Shaping a nanobody against a rhodanese-like domain

The starting design is a 123-residue nanobody that rests its three CDR loops and part of its framework against helices and loops of a rhodanese-like domain protein from a mine drainage metagenome. All structures and binding effects here are computed predictions, and none has been measured.

Target sequence: MTELQVPSIRAHELRNRVQRGERLALLDVRTPDEYEAIHAAGAILIPLDQFTSETVVNRLAAEGLSSTDQIYVLCHSGRRAMTACERVIHELPNVVHIQGGTLAWAQEGLPVVSGGEPNET

Starting nanobody: QVQLQESGGGLVQAGGSLRLSCAASGQTSGIVLMGWFRQAPGKEREFVALIYWRRGFTYYADSVQGRFTISRDNAETTVYLQMNSLKPEDTAVYYCAALRIDSSPVRRAYFYWGQGTQVTVSS

Numbering runs sequentially along each chain, without an antibody scheme, and residues belong to the nanobody unless marked as the target's. In CDR2, Y52 hydrogen-bonds to target R30 and H76, R55 pairs with target D33 and E36, and Y59 lies against target H76 and R80. V32 in CDR1 joins L99 and I101 in CDR3 around target I38, while framework D62 forms a salt bridge with target R79. Each step mutates the best design so far and is judged against it.

The first step is F57E/I101M/P105S. F57 in CDR2 rests on target D33, I101 touches target I38, and P105 has no lasting contact. The modelled interface improves, and all three mutations are kept. M101 retains target I38 and also reaches target V112 and V113. Its longer, flexible side chain may add enough hydrophobic contact to offset placing E57 near the like-charged target D33.

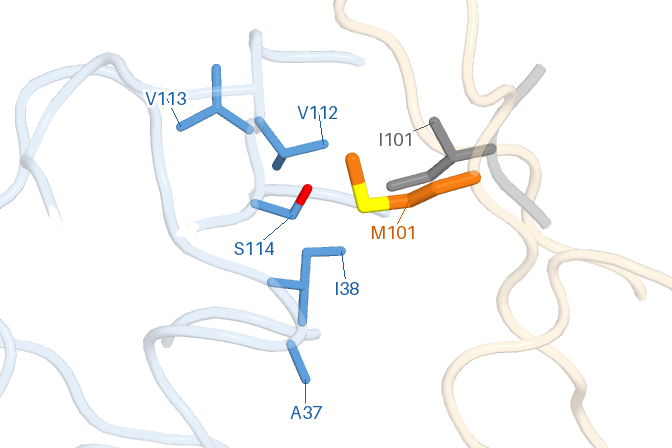
I101M near target I38, V112 and V113, with the old side chain gray, the new one orange and the target blue. The close-ups each come from a single predicted structure, whose polar contacts are dashed; the text goes by what most predictions agree on, which may be fewer bonds.

Next is V32M/Y52D/R107L. V32 touches target A37 and I38, Y52 now hydrogen-bonds to target R30 and E34, and R107 in CDR3 pairs its backbone with that of target V112. The variant badly underperforms in silico and is dropped. No reliable pose emerges, but aspartate would plausibly be repelled by target E34.

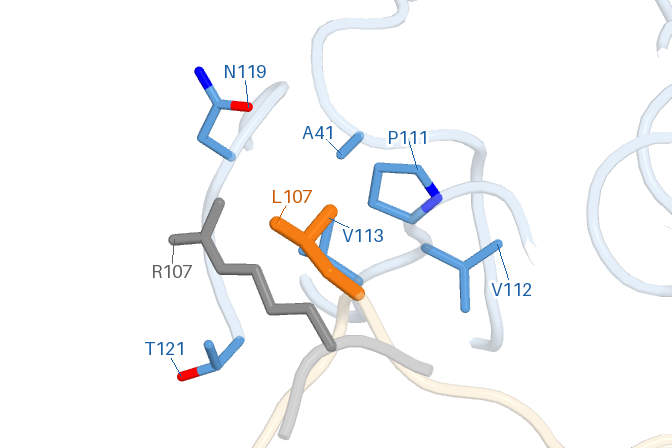
R107L, overlaid on the earlier pose, near target P111, V112 and V113.

R54K/Y110K changes R54, which forms a salt bridge with target E36, and Y110, which has no steady partner. The pair is predicted to be very helpful and is carried forward. Neither lysine holds a target contact, although Y52 regains its hydrogen bond to target H76 and L99 picks up target A106. Any benefit seems indirect.

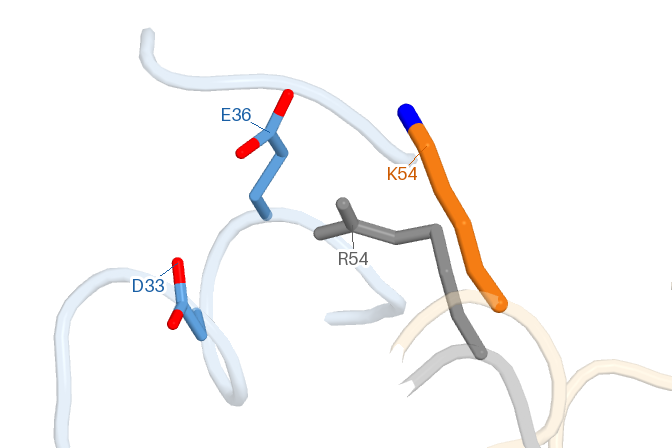
R54K beside target D33 and E36.

In Y52M/L99Y, the outgoing tyrosine bonds to target R30 and H76, and the leucine sits against target I38 and A106. The modelled interface deteriorates sharply. The nanobody cannot be placed with confidence, perhaps because methionine lacks the hydroxyl or because tyrosine crowds position 99.

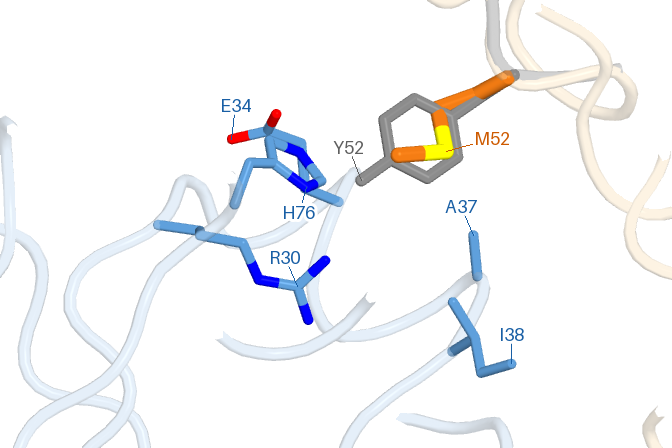
Y52M, overlaid on the earlier pose, near target R30, E34 and H76.

Y52W/L99I/M101Y alters the same two residues along with M101, which touches target I38 and V112. This is predicted to be very harmful, leaving no dependable pose. Two larger rings and a differently branched side chain may fit the surface poorly.

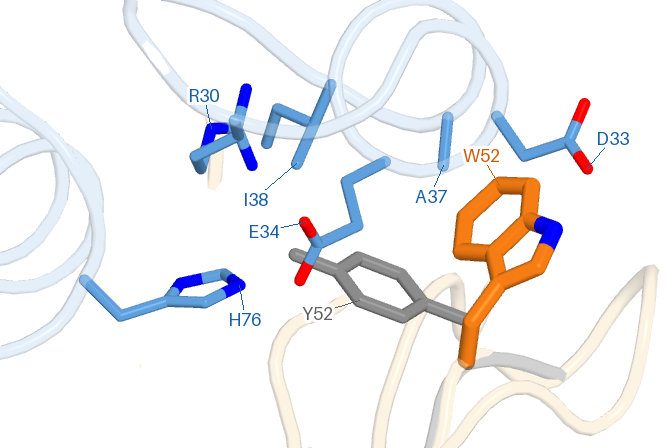
Y52W, overlaid on the earlier pose, near target R30, A37 and H76.

With L33I/Y59S/R107L, L33 gives up a graze of target L103, Y59 its place against target H76 and R80, and R107 a position spanning target P111, V112, V113 and N119. The variant underperforms in silico. I33 makes only light contacts, S59 bonds to target H76 but misses target R80, and L107 keeps the backbone bond but loses target V113 and N119. Shorter reach is a likely cause.

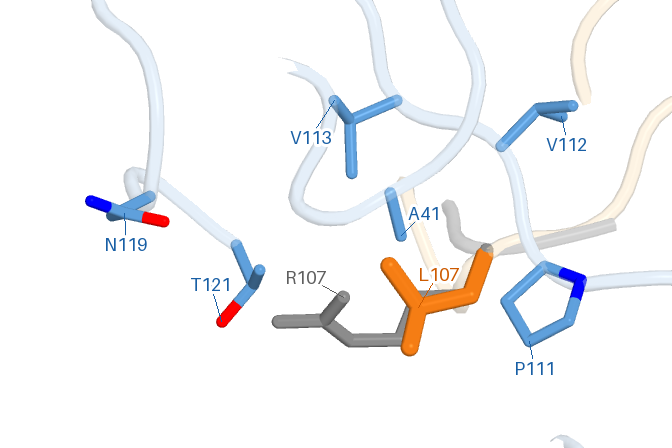
R107L near target P111, V112, V113 and N119.

R107S/R108Y replaces that same arginine and its neighbor R108, which only brushes target V112. The modelled interface deteriorates. Y108 gains target G109, L110 and P111, but S107 keeps only the backbone bond, and Y52 loses target H76. The new ring apparently cannot repay those losses.

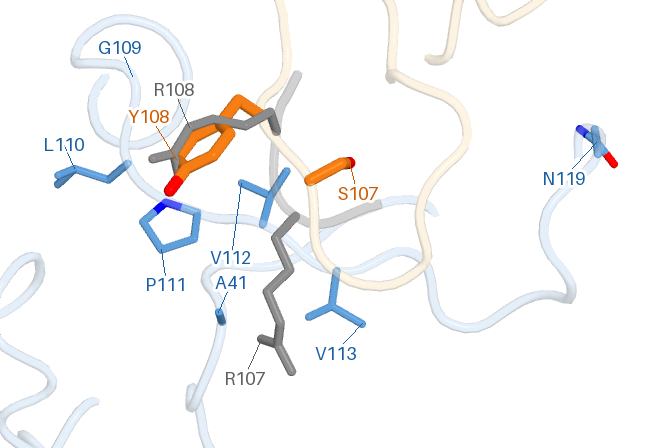
R107S/R108Y along target G109 to V113.

V106F/A109N also lies in CDR3, where V106 has no steady contact and A109 lightly meets target I38, A106 and V112. It is predicted to be very harmful, and no trustworthy pose results. Alanine may occupy a space too tight for asparagine, though F106 could also be responsible.

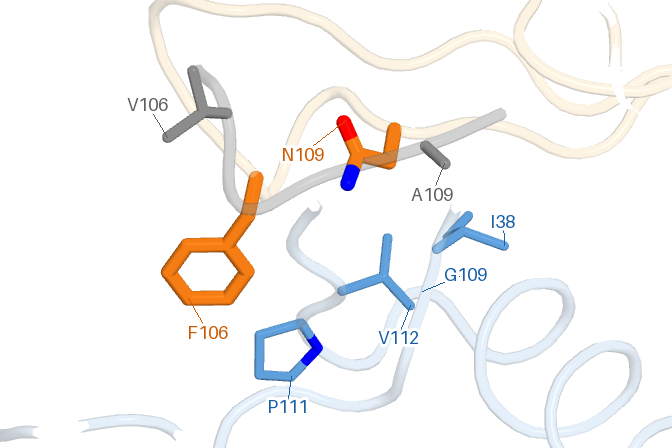
V106F/A109N near target I38, P111 and V112.

Y59I/R108K exchanges the ring lying on target H76 and R80 and the arginine grazing target V112. The design underperforms in silico. K108 behaves much as arginine does, while I59 touches target E34 and H76 but no longer target R80, which points tentatively to position 59.

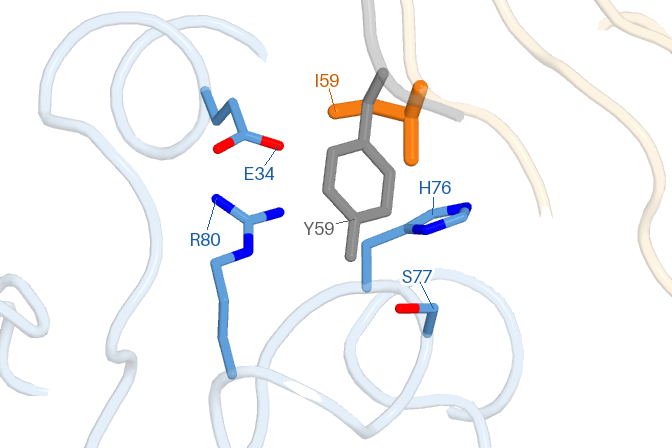
Y59I near target E34, H76 and R80.

Y52F/R107G removes the hydroxyl from the residue bonded to target R30 and H76, and the side chain lying along target P111 and V113. The modelled interface deteriorates severely, with no convincing pose. The hydroxyl may be important, but glycine could also loosen CDR3.

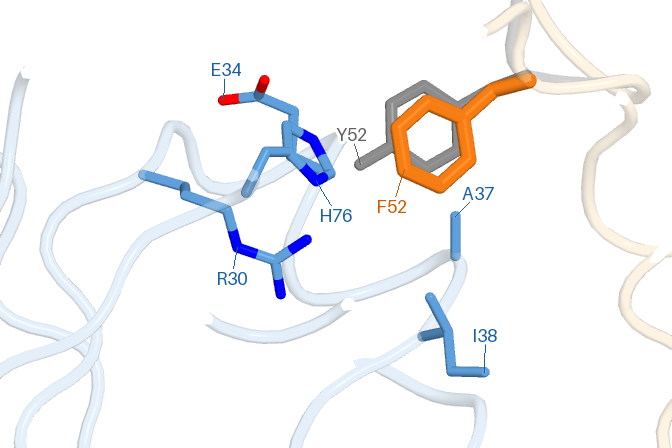
Y52F near target R30, E34 and H76.

W53I/D102E changes one residue in CDR2 and one in CDR3, neither in steady contact with the target. The variant outperforms the best design so far in silico, and both mutations stay. The new residues make no steady contacts either, so contacts do not explain the gain.

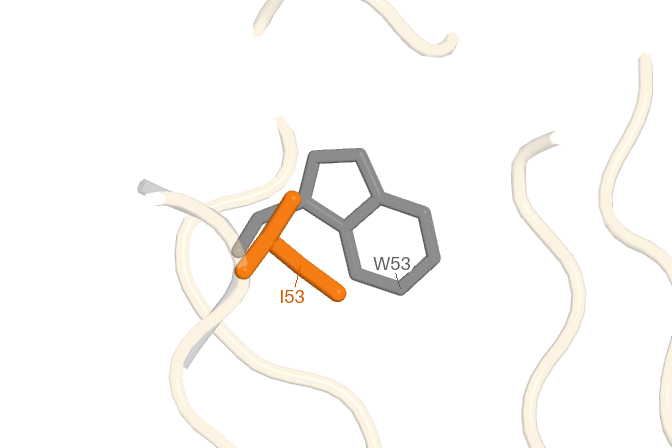
W53I, with no target residue close enough to draw.

Y52T/L99Y acts on the tyrosine bridging target R30 and H76 and the leucine against target I38 and A106. It is predicted to be very harmful. The pose is uncertain, and threonine is probably too short to put its hydroxyl where tyrosine does.

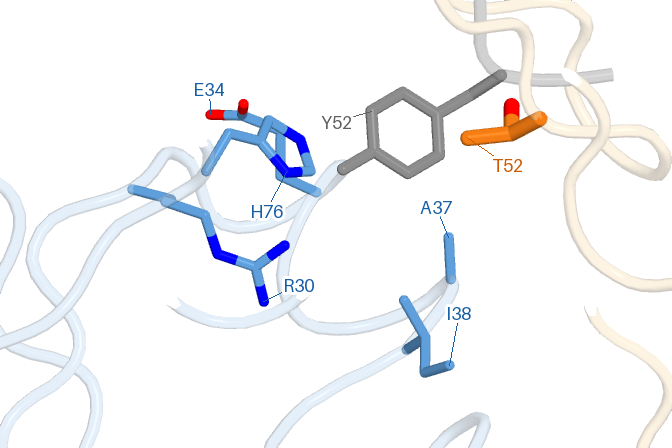
Y52T near target R30, A37 and H76.

Y52T/R108Y leaves L99 alone and instead changes R108, now skimming target G109 and V112. This too underperforms greatly in silico and has no reliable pose. The shared Y52T is the natural suspect, although R108Y also appears in an earlier losing variant.

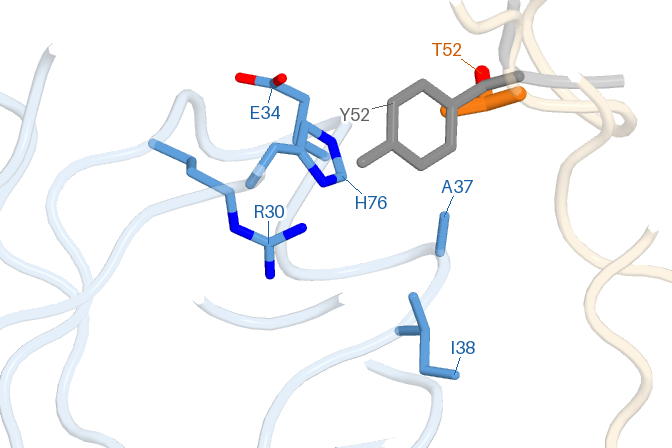
Y52T beside target E34, I38 and H76.

In R55L/F111M, R55 starts against target D33, and F111 in CDR3 against target L103 and Q107. The modelled interface deteriorates. L55 still meets target D33, but M111 only grazes its two partners, suggesting that a broad ring covers this helix better.

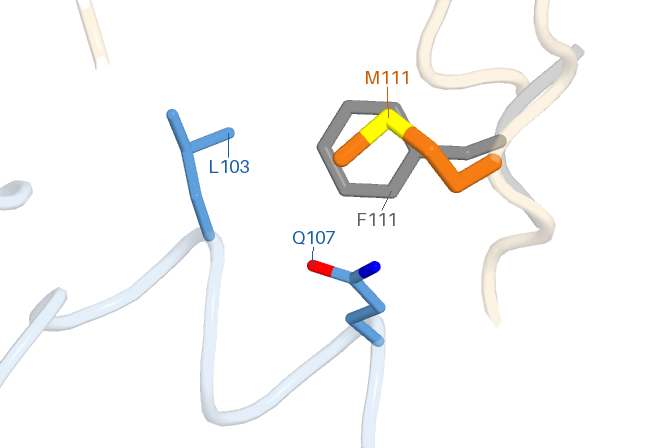
F111M near target L103 and Q107.

R55N/Y59L again changes the arginine on target D33, together with Y59, which now adds a hydrogen bond to target S77 to its contacts with target H76 and R80. The pair is predicted to be very harmful. N55 bonds to target D33, but L59 keeps only target H76, plausibly for want of a ring and hydroxyl.

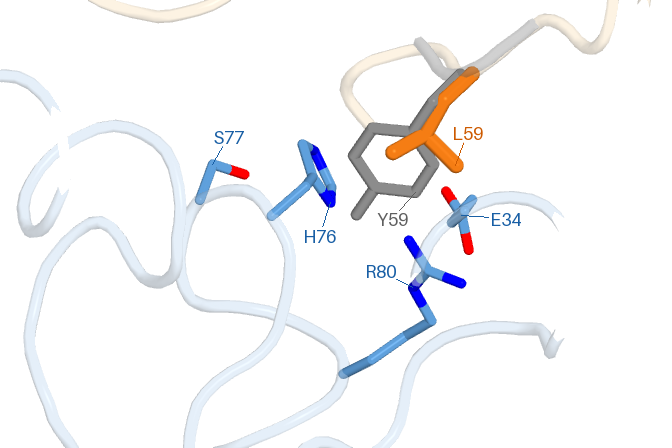
Y59L near target H76, S77 and R80.

Y52T/L99S/M101F changes the partner of target R30 and H76 and two residues covering target I38. The design falls far behind in silico, without a credible pose. Shrinking positions 52 and 99 probably strips away both hydrogen bonds and hydrophobic contact.

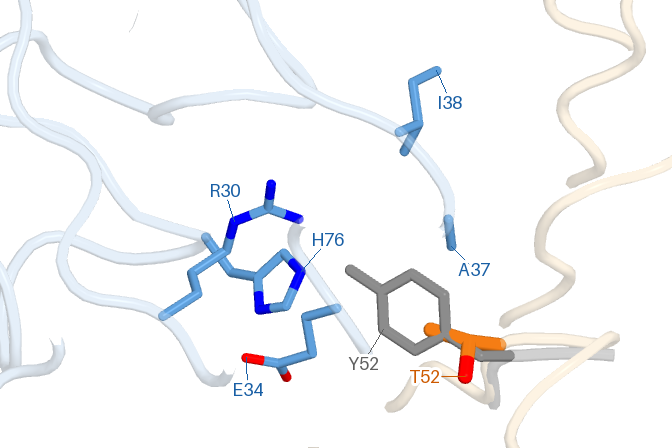
Y52T, overlaid on the earlier pose, near target R30, E34 and H76.

In L50V/R55H/L99F, L50 touches target H76, R55 target D33, and L99 target I38 and A106. The modelled interface deteriorates greatly. Placement is uncertain even with Y52 intact, so valine may be too short or phenylalanine too bulky.

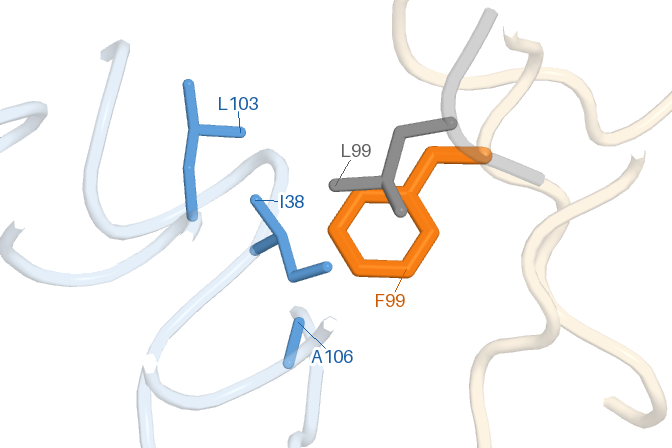
L99F near target I38, L103 and A106.

Y59W/R108H replaces the tyrosine contacting target H76, S77 and R80 and the arginine brushing target G109 and V112. It is predicted to be very harmful. H108 keeps the light contacts, and W59 still lies on target H76 and R80 but bonds to target E34 instead of target S77. That exchange hardly explains so large a loss.

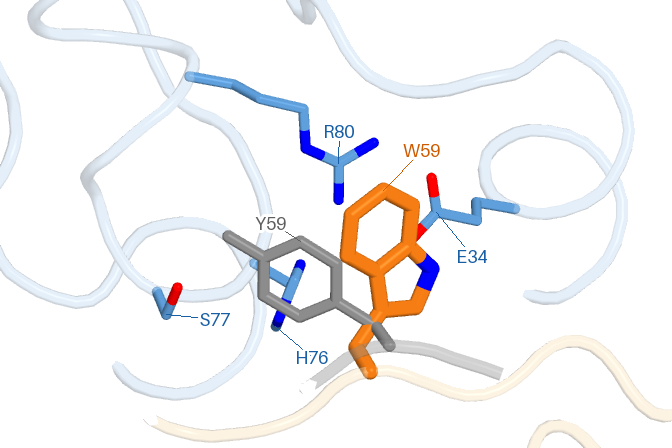
Y59W near target E34, H76, S77 and R80.

The best design overall is W53I/R54K/F57E/I101M/D102E/P105S/Y110K. It far outperforms the start in silico, and its interface is predicted with confidence.

Final nanobody: QVQLQESGGGLVQAGGSLRLSCAASGQTSGIVLMGWFRQAPGKEREFVALIYIKRGETYYADSVQGRFTISRDNAETTVYLQMNSLKPEDTAVYYCAALRMESSSVRRAKFYWGQGTQVTVSS

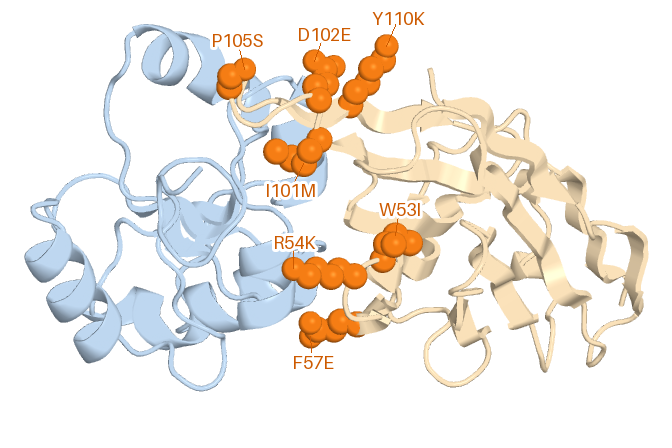
The final complex, with the target pale blue, the nanobody pale orange and the side chains that differ from the start as orange spheres.

Because mutations always come in groups, the preferences at single positions are inferences. The predictions favor two tyrosines flanking target H76: Y52, which also bonds to target R30, and Y59, which reaches target S77 and R80. Every variant replacing either fares worse, even with another aromatic residue. Around target I38 they favor moderately sized hydrophobic side chains, namely V32, L99 and an M101 long enough to reach target V112, with a small A109 nearby.

The favored design also keeps L50 on target H76, the long R107 along target V112 and V113, the F111 ring on target L103 and Q107, and acidic D62 opposite target R79. The predictions argue against shortening these contacts, adding bulk at position 99 or disturbing either tyrosine, and they leave the most room for change at peripheral positions such as 53, 54, 102, 105 and 110.